# Fitting a nanobody to a VbhA antitoxin domain

Tryptophan, with its broad double ring, is the most distinctive residue at this site on the antitoxin VbhA domain-containing protein of Rhizobium sp. NFR07. The binder was a 125-residue nanobody. All structures and binding effects described here came from computation, not from experiment.

Target sequence: MTQERRRAVFETILKKTEERGDKFEDDPGFRASVEEWITGTIEISDLWERYRALCRMRQSAKAVIRSKLK

Starting nanobody: QVQLVESGGGSVQAGGSLRLSCAASGNISKIDAMGWFRQGPGKEREGVASIIRSSGRTYYTDSVKGRFTISQDNAKNTIYLQMNSLKPEDTAMYFCAGLDLDIELLYFPFAIDYWGRGTQVTVSS

A model of the two together, with the target as the first chain:
């Protein structure tokens, strides 16, 4: 997938997320990783692994608090 | 809009087989890729298998290759997941996913447009 195609895919995902009334992940580190993926510095599997790592850190904080009883 | 309805979940002994179905209804022209994710107790949701509707091209996560097969029936707007040689670690809630982009969706959970409500698969040892 070309860099141009990768950027178009990402921009489409951002637009769809906003149209759903959701907020796309805004962590600055993850946003930088998306740019690395777009430029071909990392592959999609690397980008996904970074997102999973971010989610794991958040899950650890939530597990300690257990306050996410919504 | 679009509704995804899973079926075929249940309990089975290790080594057994199950076949999941996901029927899509509504504005299905908005679905270019479909697939399966799963979430085990206390675990993150992970991709399992996906298919591009137009090409029939399939993708699998490594842990299910050789054991699971995704397929589609275009006439019924339905995808299937044939799960063979089931292991206790396959125990999870299995979710059908739909994406309005013709890309492999296993690594794009943050972009999934449509989710089913899930069907439980339990594999006992």
């Amino acid at each position: 997938m070309t860099q141009e195609r990768r950027r178009a895919v990402f921009e489409t995902i951002l637009k769809k997320t906003e149209e759903r009334g959701d907020k796309f992940e805004d962590d600055p580190g993850f946003r930088a990783s998306v740019e690395e993926w777009i430029t071909g510095t990392i592959e999609i599997s690397d980008l996904w692994e970074r997102y999973r790592a971010l989610c794991r850190m958040r899950q650890s904080a939530k597990a300690v608090i257990r306050s996410k009883l919504k | 809009q679009v509704q995804l309805v899973e079926s075929g979940g249940g309990s089975v002994q290790a080594g057994g087989s199950l076949r999941l179905s996901c029927a899509a209804s509504g504005n299905i022209s908005k679905i270019d890729a479909m697939g399966w994710f799963r979430q085990g107790p206390g675990k993150e949701r992970e991709g399992v298998a996906s298919i591009i509707r137009s090409s029939g091209r399939t993708y699998y996560t490594d842990s299910v290759k050789g054991r699971f097969t995704i397929s589609q029936d275009n006439a019924k707007n339905t995808i299937y997941l044939q799960m063979n040689s089931l292991k206790p670690e396959d125990t999870a809630m299995y979710f059908c996913a739909g994406l309005d982009l013709d890309i492999e969706l296993l690594y794009f959970p943050f972009a999934i447009d449509y989710w089913g409500r899930g069907t439980q698969v339990t594999v006992s040892s």

The target's two tryptophans, W37 and W48, lay in helices, as did the nonpolar V9, F10, I13, I44 and L47, the polar T12 and T17, and the basic R5, K16 and R20. M1 and F24 lay in loops. Numbering is sequential along each chain and follows no antibody scheme.

Every replacement was made in the binder, in its CDR3 loop unless noted. Each variant was compared with the baseline, the best design up to that point. The first baseline was the starting nanobody, which could not be placed reliably on the target.

## 1. L101->F and F110->L

For the variant with L101->F and F110->L, the predicted affinity declined. Both positions stayed hydrophobic, one growing and the other shrinking. Neither design had a trustworthy placement, so contacts could not explain the decline. The baseline stood.

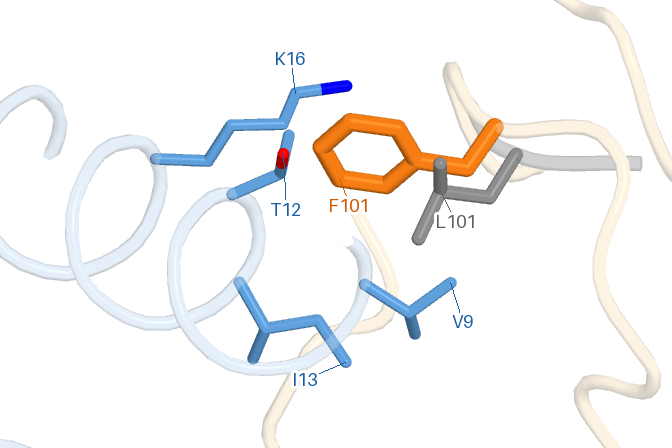
L101->F near target V9, T12, I13 and K16, with the old side chain gray, the new one orange and the target's residues blue. These views use one predicted model apiece and draw its polar contacts as dashes; the text counts only contacts that most of the models share.

## 2. L99->T and F110->N

Together, L99->T and F110->N made the nanobody bind better in the prediction. A credible complex emerged, in which T99 hydrogen-bonded to target K16. N110 hydrogen-bonded to target T17, made a backbone hydrogen bond with R20 and rested against F24.

Small polar side chains plausibly suited this polar stretch of the target better than leucine and phenylalanine, though neither replacement could be credited alone. Both were carried forward.

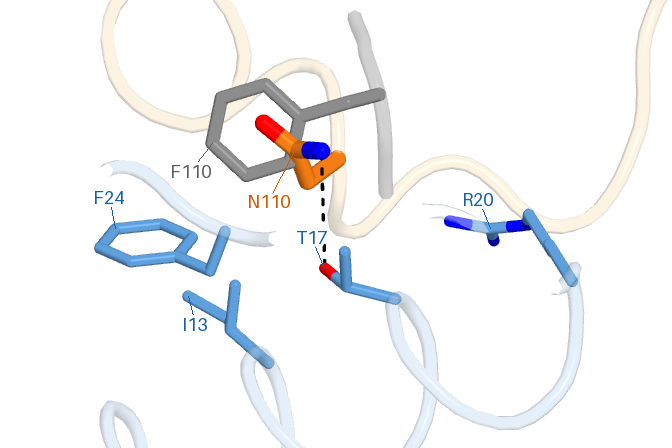
F110->N with target I13, T17, R20 and F24, the old binder laid onto the new pose.

## 3. A111->Y

In terms of predicted binding, A111->Y was a step backward. Alanine had nestled against target I13 and made a backbone hydrogen bond with K16, whereas the tyrosine variant had no dependable placement. A backbone that approaches the target so closely probably leaves little room for a large side chain. Alanine stayed.

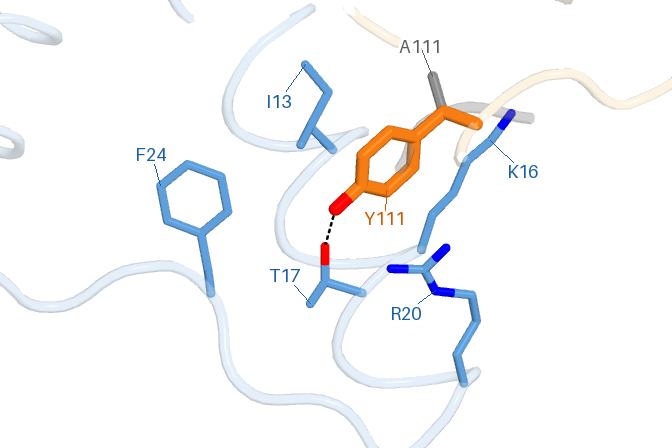
A111->Y beside target I13, K16, T17, R20 and F24.

## 4. E104->N and F108->Y

Modeling suggested that, upon E104->N and F108->Y, the binder lost much of its affinity. E104 had lain against target I44, and F108 against I13, W37 and I44. Afterward, the binding geometry was uncertain.

Tyrosine may have pushed a hydroxyl into nonpolar surroundings, or the shorter asparagine may have fallen short of I44. Both replacements were dropped.

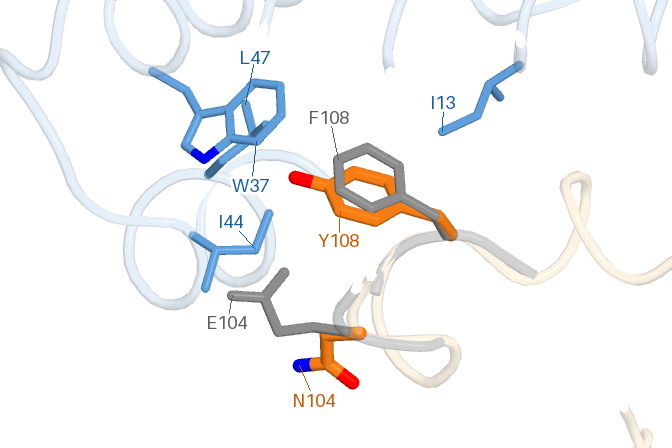
F108->Y and E104->N with target I13, W37, I44 and L47, the variant laid onto the earlier design's pose.

## 5. I103->R and D113->F

With I103->R and D113->F, the computed affinity fell sharply. I103 had covered target V9, and D113 had formed salt bridges with target K16 and R20. No convincing complex remained. One replacement put charge at a hydrophobic contact and the other removed charge from an ionic one, so either could have been responsible. The baseline was kept.

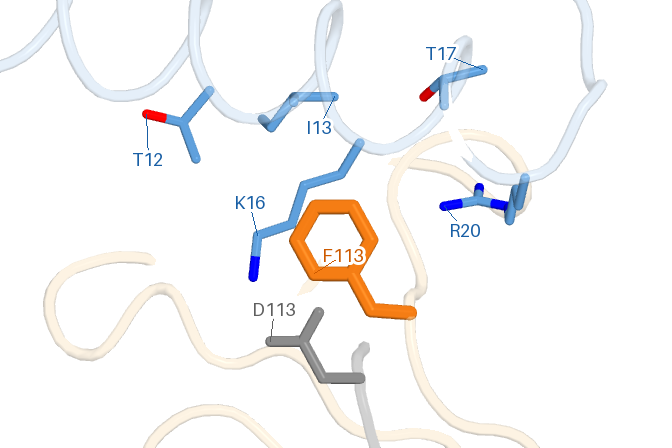
D113->F near target T12, I13, K16, T17 and R20.

## 6. F108->W

F108->W made the nanobody bind far better in the model. Phenylalanine had touched target I13, W37 and I44. Tryptophan kept those partners and also reached F10, F24 and L47.

The larger ring system apparently filled a hydrophobic pocket that phenylalanine had only partly occupied. Burying more nonpolar surface generally favors association, and because this replacement came alone, the gain could be assigned to it. W108 joined the baseline.

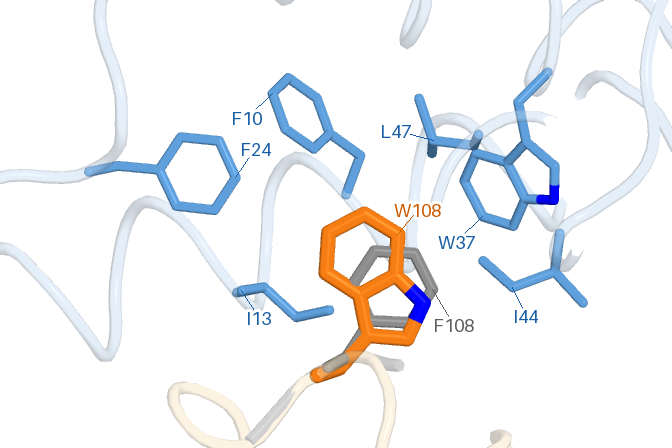
F108->W among target F10, I13, F24, W37, I44 and L47.

## 7. D100->R and D102->E

For predicted binding, D100->R with D102->E was a large step backward. D100 had formed a salt bridge with target K16, but arginine found no lasting partner. The hydrogen bonds to K16 from binder T99 and the A111 backbone also disappeared. E102, meanwhile, preserved aspartate's salt bridge with target R5.

Placing a positive charge beside K16 was the likelier cause, although it was not tested alone. Both aspartates were retained.

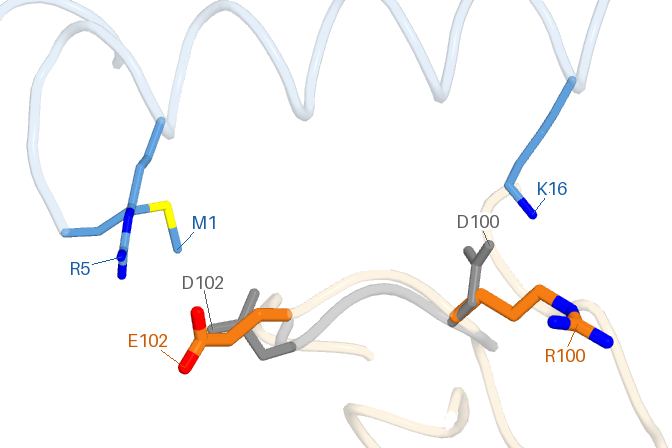
D102->E and D100->R with target M1, R5 and K16.

## 8. S54->G and L106->I

Modeling indicated that the binder gained affinity upon S54->G, in CDR2, and L106->I. Neither position touched the target consistently before or after, and binder T99 even lost its hydrogen bond to target K16.

The contacts therefore did not explain the gain. Glycine's flexibility or isoleucine's branching might have altered loop shape, but that is conjecture. Both replacements entered the baseline.

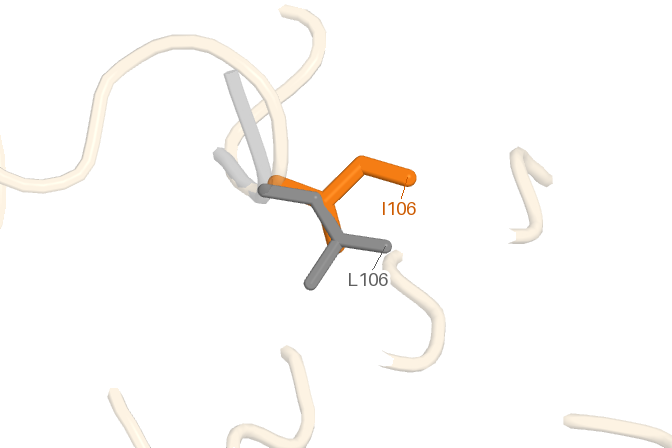
L106->I, with no target residue close enough to be drawn.

## 9. D102->Y and Y107->D

For the D102->Y and Y107->D variant, the predicted affinity dropped steeply. D102 had paired with target R5, while Y107 had lain against target I44 and W48. The variant could not be positioned with confidence.

Although the loop's overall composition was unchanged, an acid now stood where a ring had met nonpolar surface, and a ring where an acid had met arginine. Either mismatch could have mattered, and neither replacement was kept.

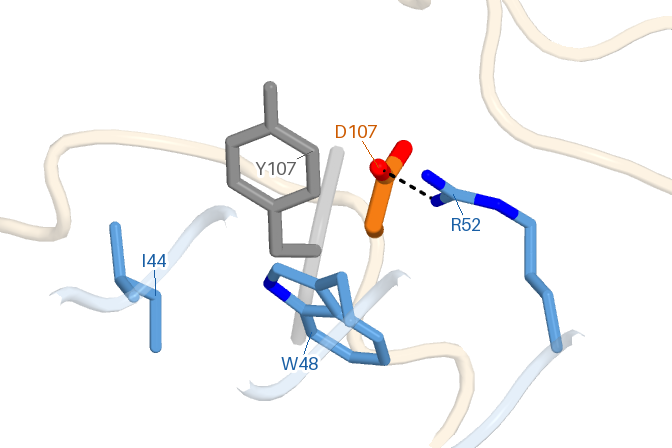
Y107->D near target I44, W48 and R52.

## 10. L101->I and I112->L

L101->I and I112->L were predicted to make the nanobody bind far worse. L101 had fitted against target T12 and I13, and I112 had made a backbone hydrogen bond with target R20. The variant's placement was unreliable.

Leucine and isoleucine are isomers, but isoleucine branches closer to the backbone. The loss suggested that shape mattered at one or both positions, beyond simple hydrophobicity. The baseline stood.

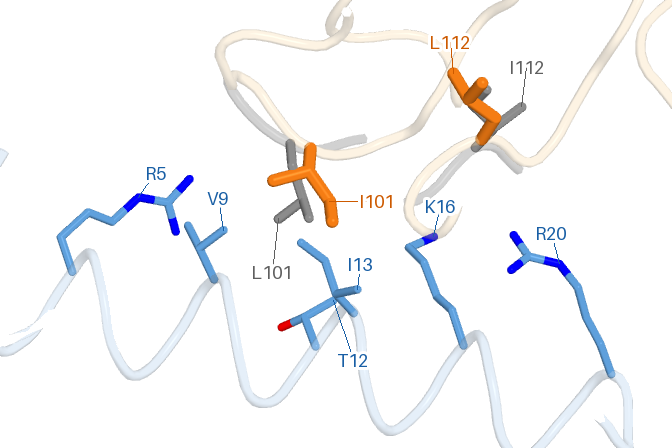
L101->I and I112->L with target R5, V9, T12, I13, K16 and R20.

## 11. I28->T

In terms of computed binding, I28->T in CDR1 was essentially neither a gain nor a loss. Neither side chain made persistent contact with the target, which probably explains why the added polarity mattered so little. Isoleucine stayed.

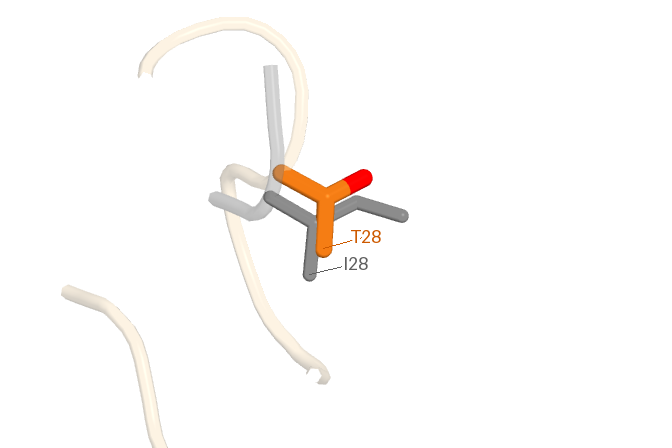
I28->T, with no target residue near enough to be shown.

## 12. D113->W

Modeling suggested a large loss of affinity upon D113->W. Aspartate had lain against target K16 and formed salt bridges with both K16 and R20. With tryptophan, no credible arrangement was found.

An aromatic ring can interact favorably with a cation, but here it apparently could not stand in for a compact acid. D113 was retained.

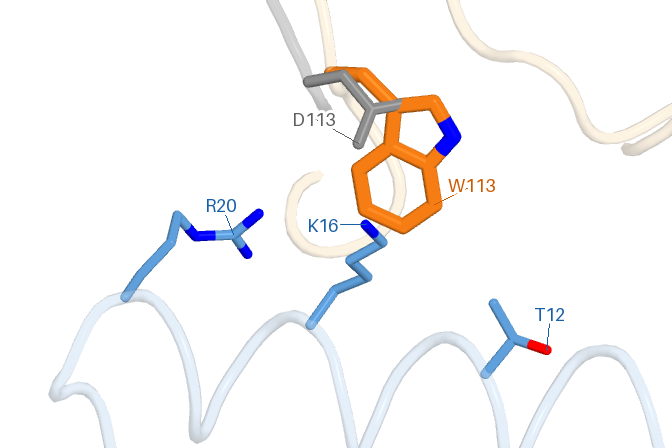
D113->W beside target T12, K16 and R20.

## 13. D113->Q

For the D113->Q variant, the modeled affinity declined greatly. Glutamine hydrogen-bonded to target K16, but aspartate's salt bridges with K16 and R20 were gone, as was the backbone hydrogen bond between binder A111 and K16.

Polarity alone was evidently insufficient. The phenylalanine and tryptophan variants had also lacked the negative charge, making it the most plausible requirement, though all these side chains were larger than aspartate too. The baseline was unchanged.

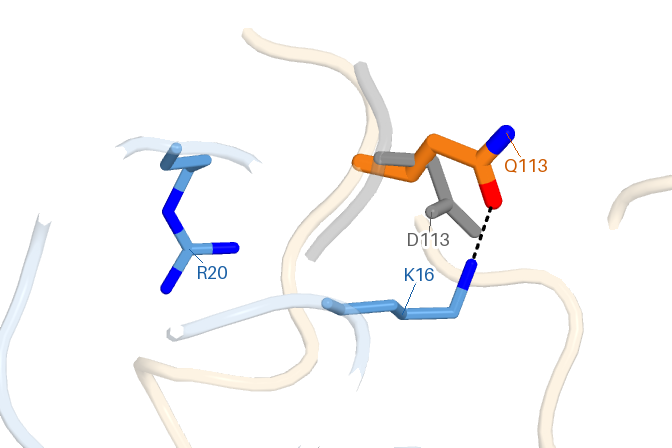
D113->Q with target K16 and R20.

## 14. W108->I and N110->F

W108->I and N110->F left the nanobody binding far worse in the prediction. W108 had filled the pocket bounded by target F10, I13, F24, W37, I44 and L47. N110 had touched F24 and made a backbone hydrogen bond with R20. The variant had no well-defined position on the target.

Isoleucine was probably too small for the pocket, and position 110 had regained the phenylalanine of the poorly placed starting design. Their effects could not be separated, and both were discarded.

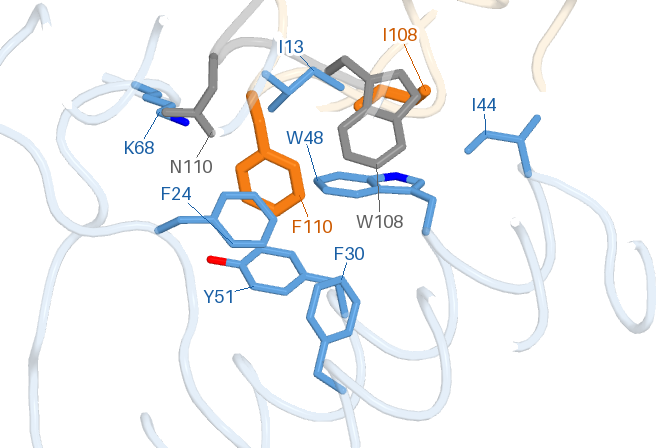
N110->F and W108->I with target I13, F24, F30, I44, W48, Y51 and K68.

## 15. D100->S and N110->R

Relative to the baseline, D100->S with N110->R was a step backward in predicted binding. Serine offered target K16 a hydrogen bond in place of a salt bridge, and binder A111 lost its backbone bond to K16. R110 kept asparagine's contacts with target R20 and F24. It also leaned on T17, formed a salt bridge with D22 and hydrogen-bonded to the K23 backbone.

Extra contacts thus did not guarantee a better design. The weakened hold on K16 may have outweighed them. Neither replacement was adopted.

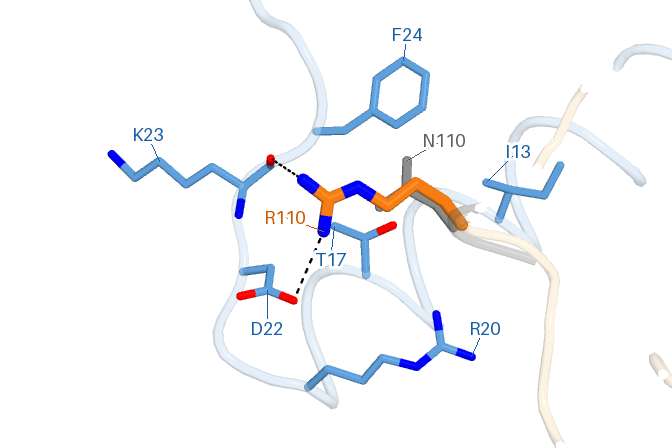
N110->R with target I13, T17, R20, D22, K23 and F24.

## 16. T99->V and Y107->S

Modeling indicated that, upon T99->V and Y107->S, the binder lost a great deal of affinity. T99 had by now only grazed target K16, whereas Y107 had rested on target I44 and W48. The new complex was too uncertain to interpret.

Serine is too small to cover the same surface, making the missing ring the stronger suspect, although valine also removed a hydroxyl. The baseline was kept.

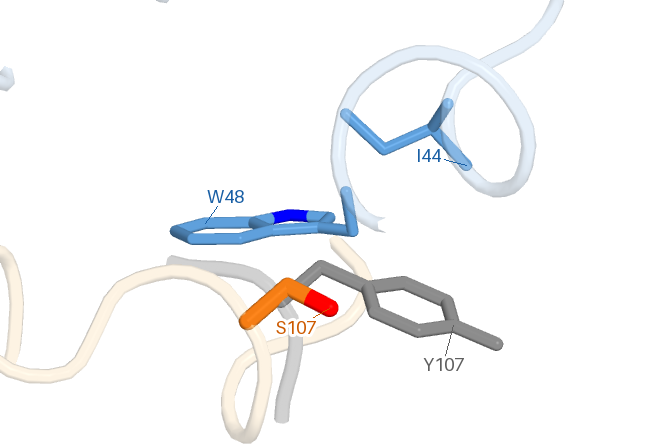
Y107->S beside target I44 and W48.

## 17. Y107->L and A111->R

For the variant with Y107->L and A111->R, the predicted affinity fell markedly. The binder also shifted on the target. L107 still touched target I44 but met W48 through a backbone hydrogen bond instead of packing. R111 lay against target F24, giving up alanine's contacts with I13 and K16.

Elsewhere, binder L101 moved from target T12 and I13 to K16, binder I103 reached I13, and D100 lost its salt bridge. Crowding at position 111 would fit the earlier tyrosine result, but losing the ring at 107 could also have contributed. Both replacements were dropped.

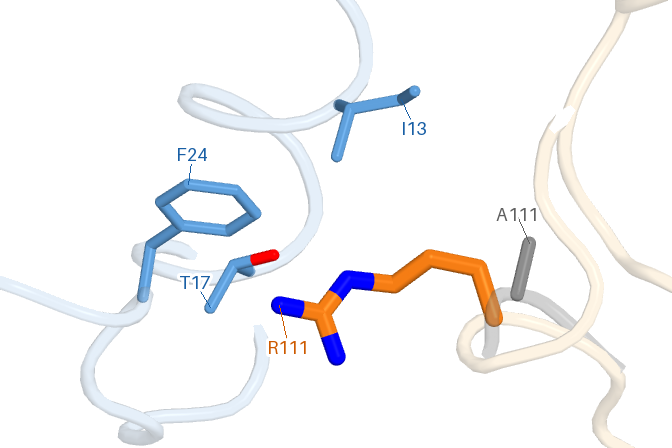
A111->R with target I13, T17 and F24, the old binder laid onto the new pose.

## The resulting design

The best design overall was variant 8, carrying S54->G, L99->T, L106->I, F108->W and F110->N. It was predicted to bind far better than the start, with moderate confidence in the modeled interface.

Final nanobody: QVQLVESGGGSVQAGGSLRLSCAASGNISKIDAMGWFRQGPGKEREGVASIIRGSGRTYYTDSVKGRFTISQDNAKNTIYLQMNSLKPEDTAMYFCAGTDLDIELIYWPNAIDYWGRGTQVTVSS

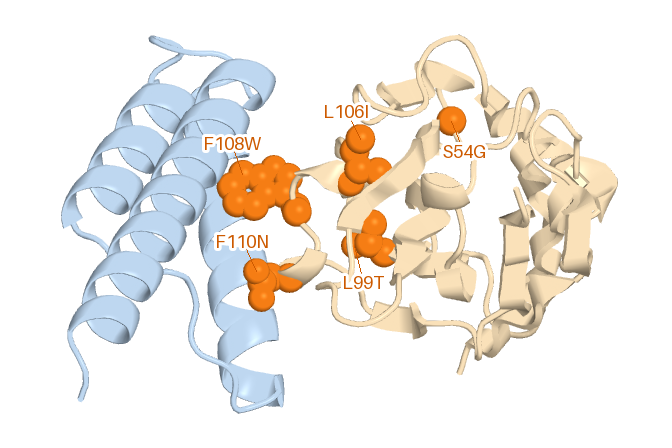
The whole final complex, target pale blue and binder pale orange, with side chains that differ from the start as orange spheres.

## What this target wants from a binder

The predictions favored an interface carried by CDR3 and anchored by tryptophan at binder position 108, in the pocket of target F10, I13, F24, W37, I44 and L47. Around it, they favored an aromatic Y107 against target I44 and W48, and nonpolar L101 and I103 along target V9, T12 and I13. Binder E104 also lay against I44. Support for these flanking positions came only from paired replacements.

The target's basic residues were best met by acids: binder D113 at K16 and R20, D100 at K16, and D102 at R5. Binder residues 110 to 112 supplied backbone hydrogen bonds to R20 and K16, with the polar N110, the small A111 and the branched I112 preferred.

The predictions argued against shrinking the rings at 107 and 108, adding bulk at 111, or removing the negative charges facing K16 and R20. Even exchanges between leucine and isoleucine at the interface called for caution.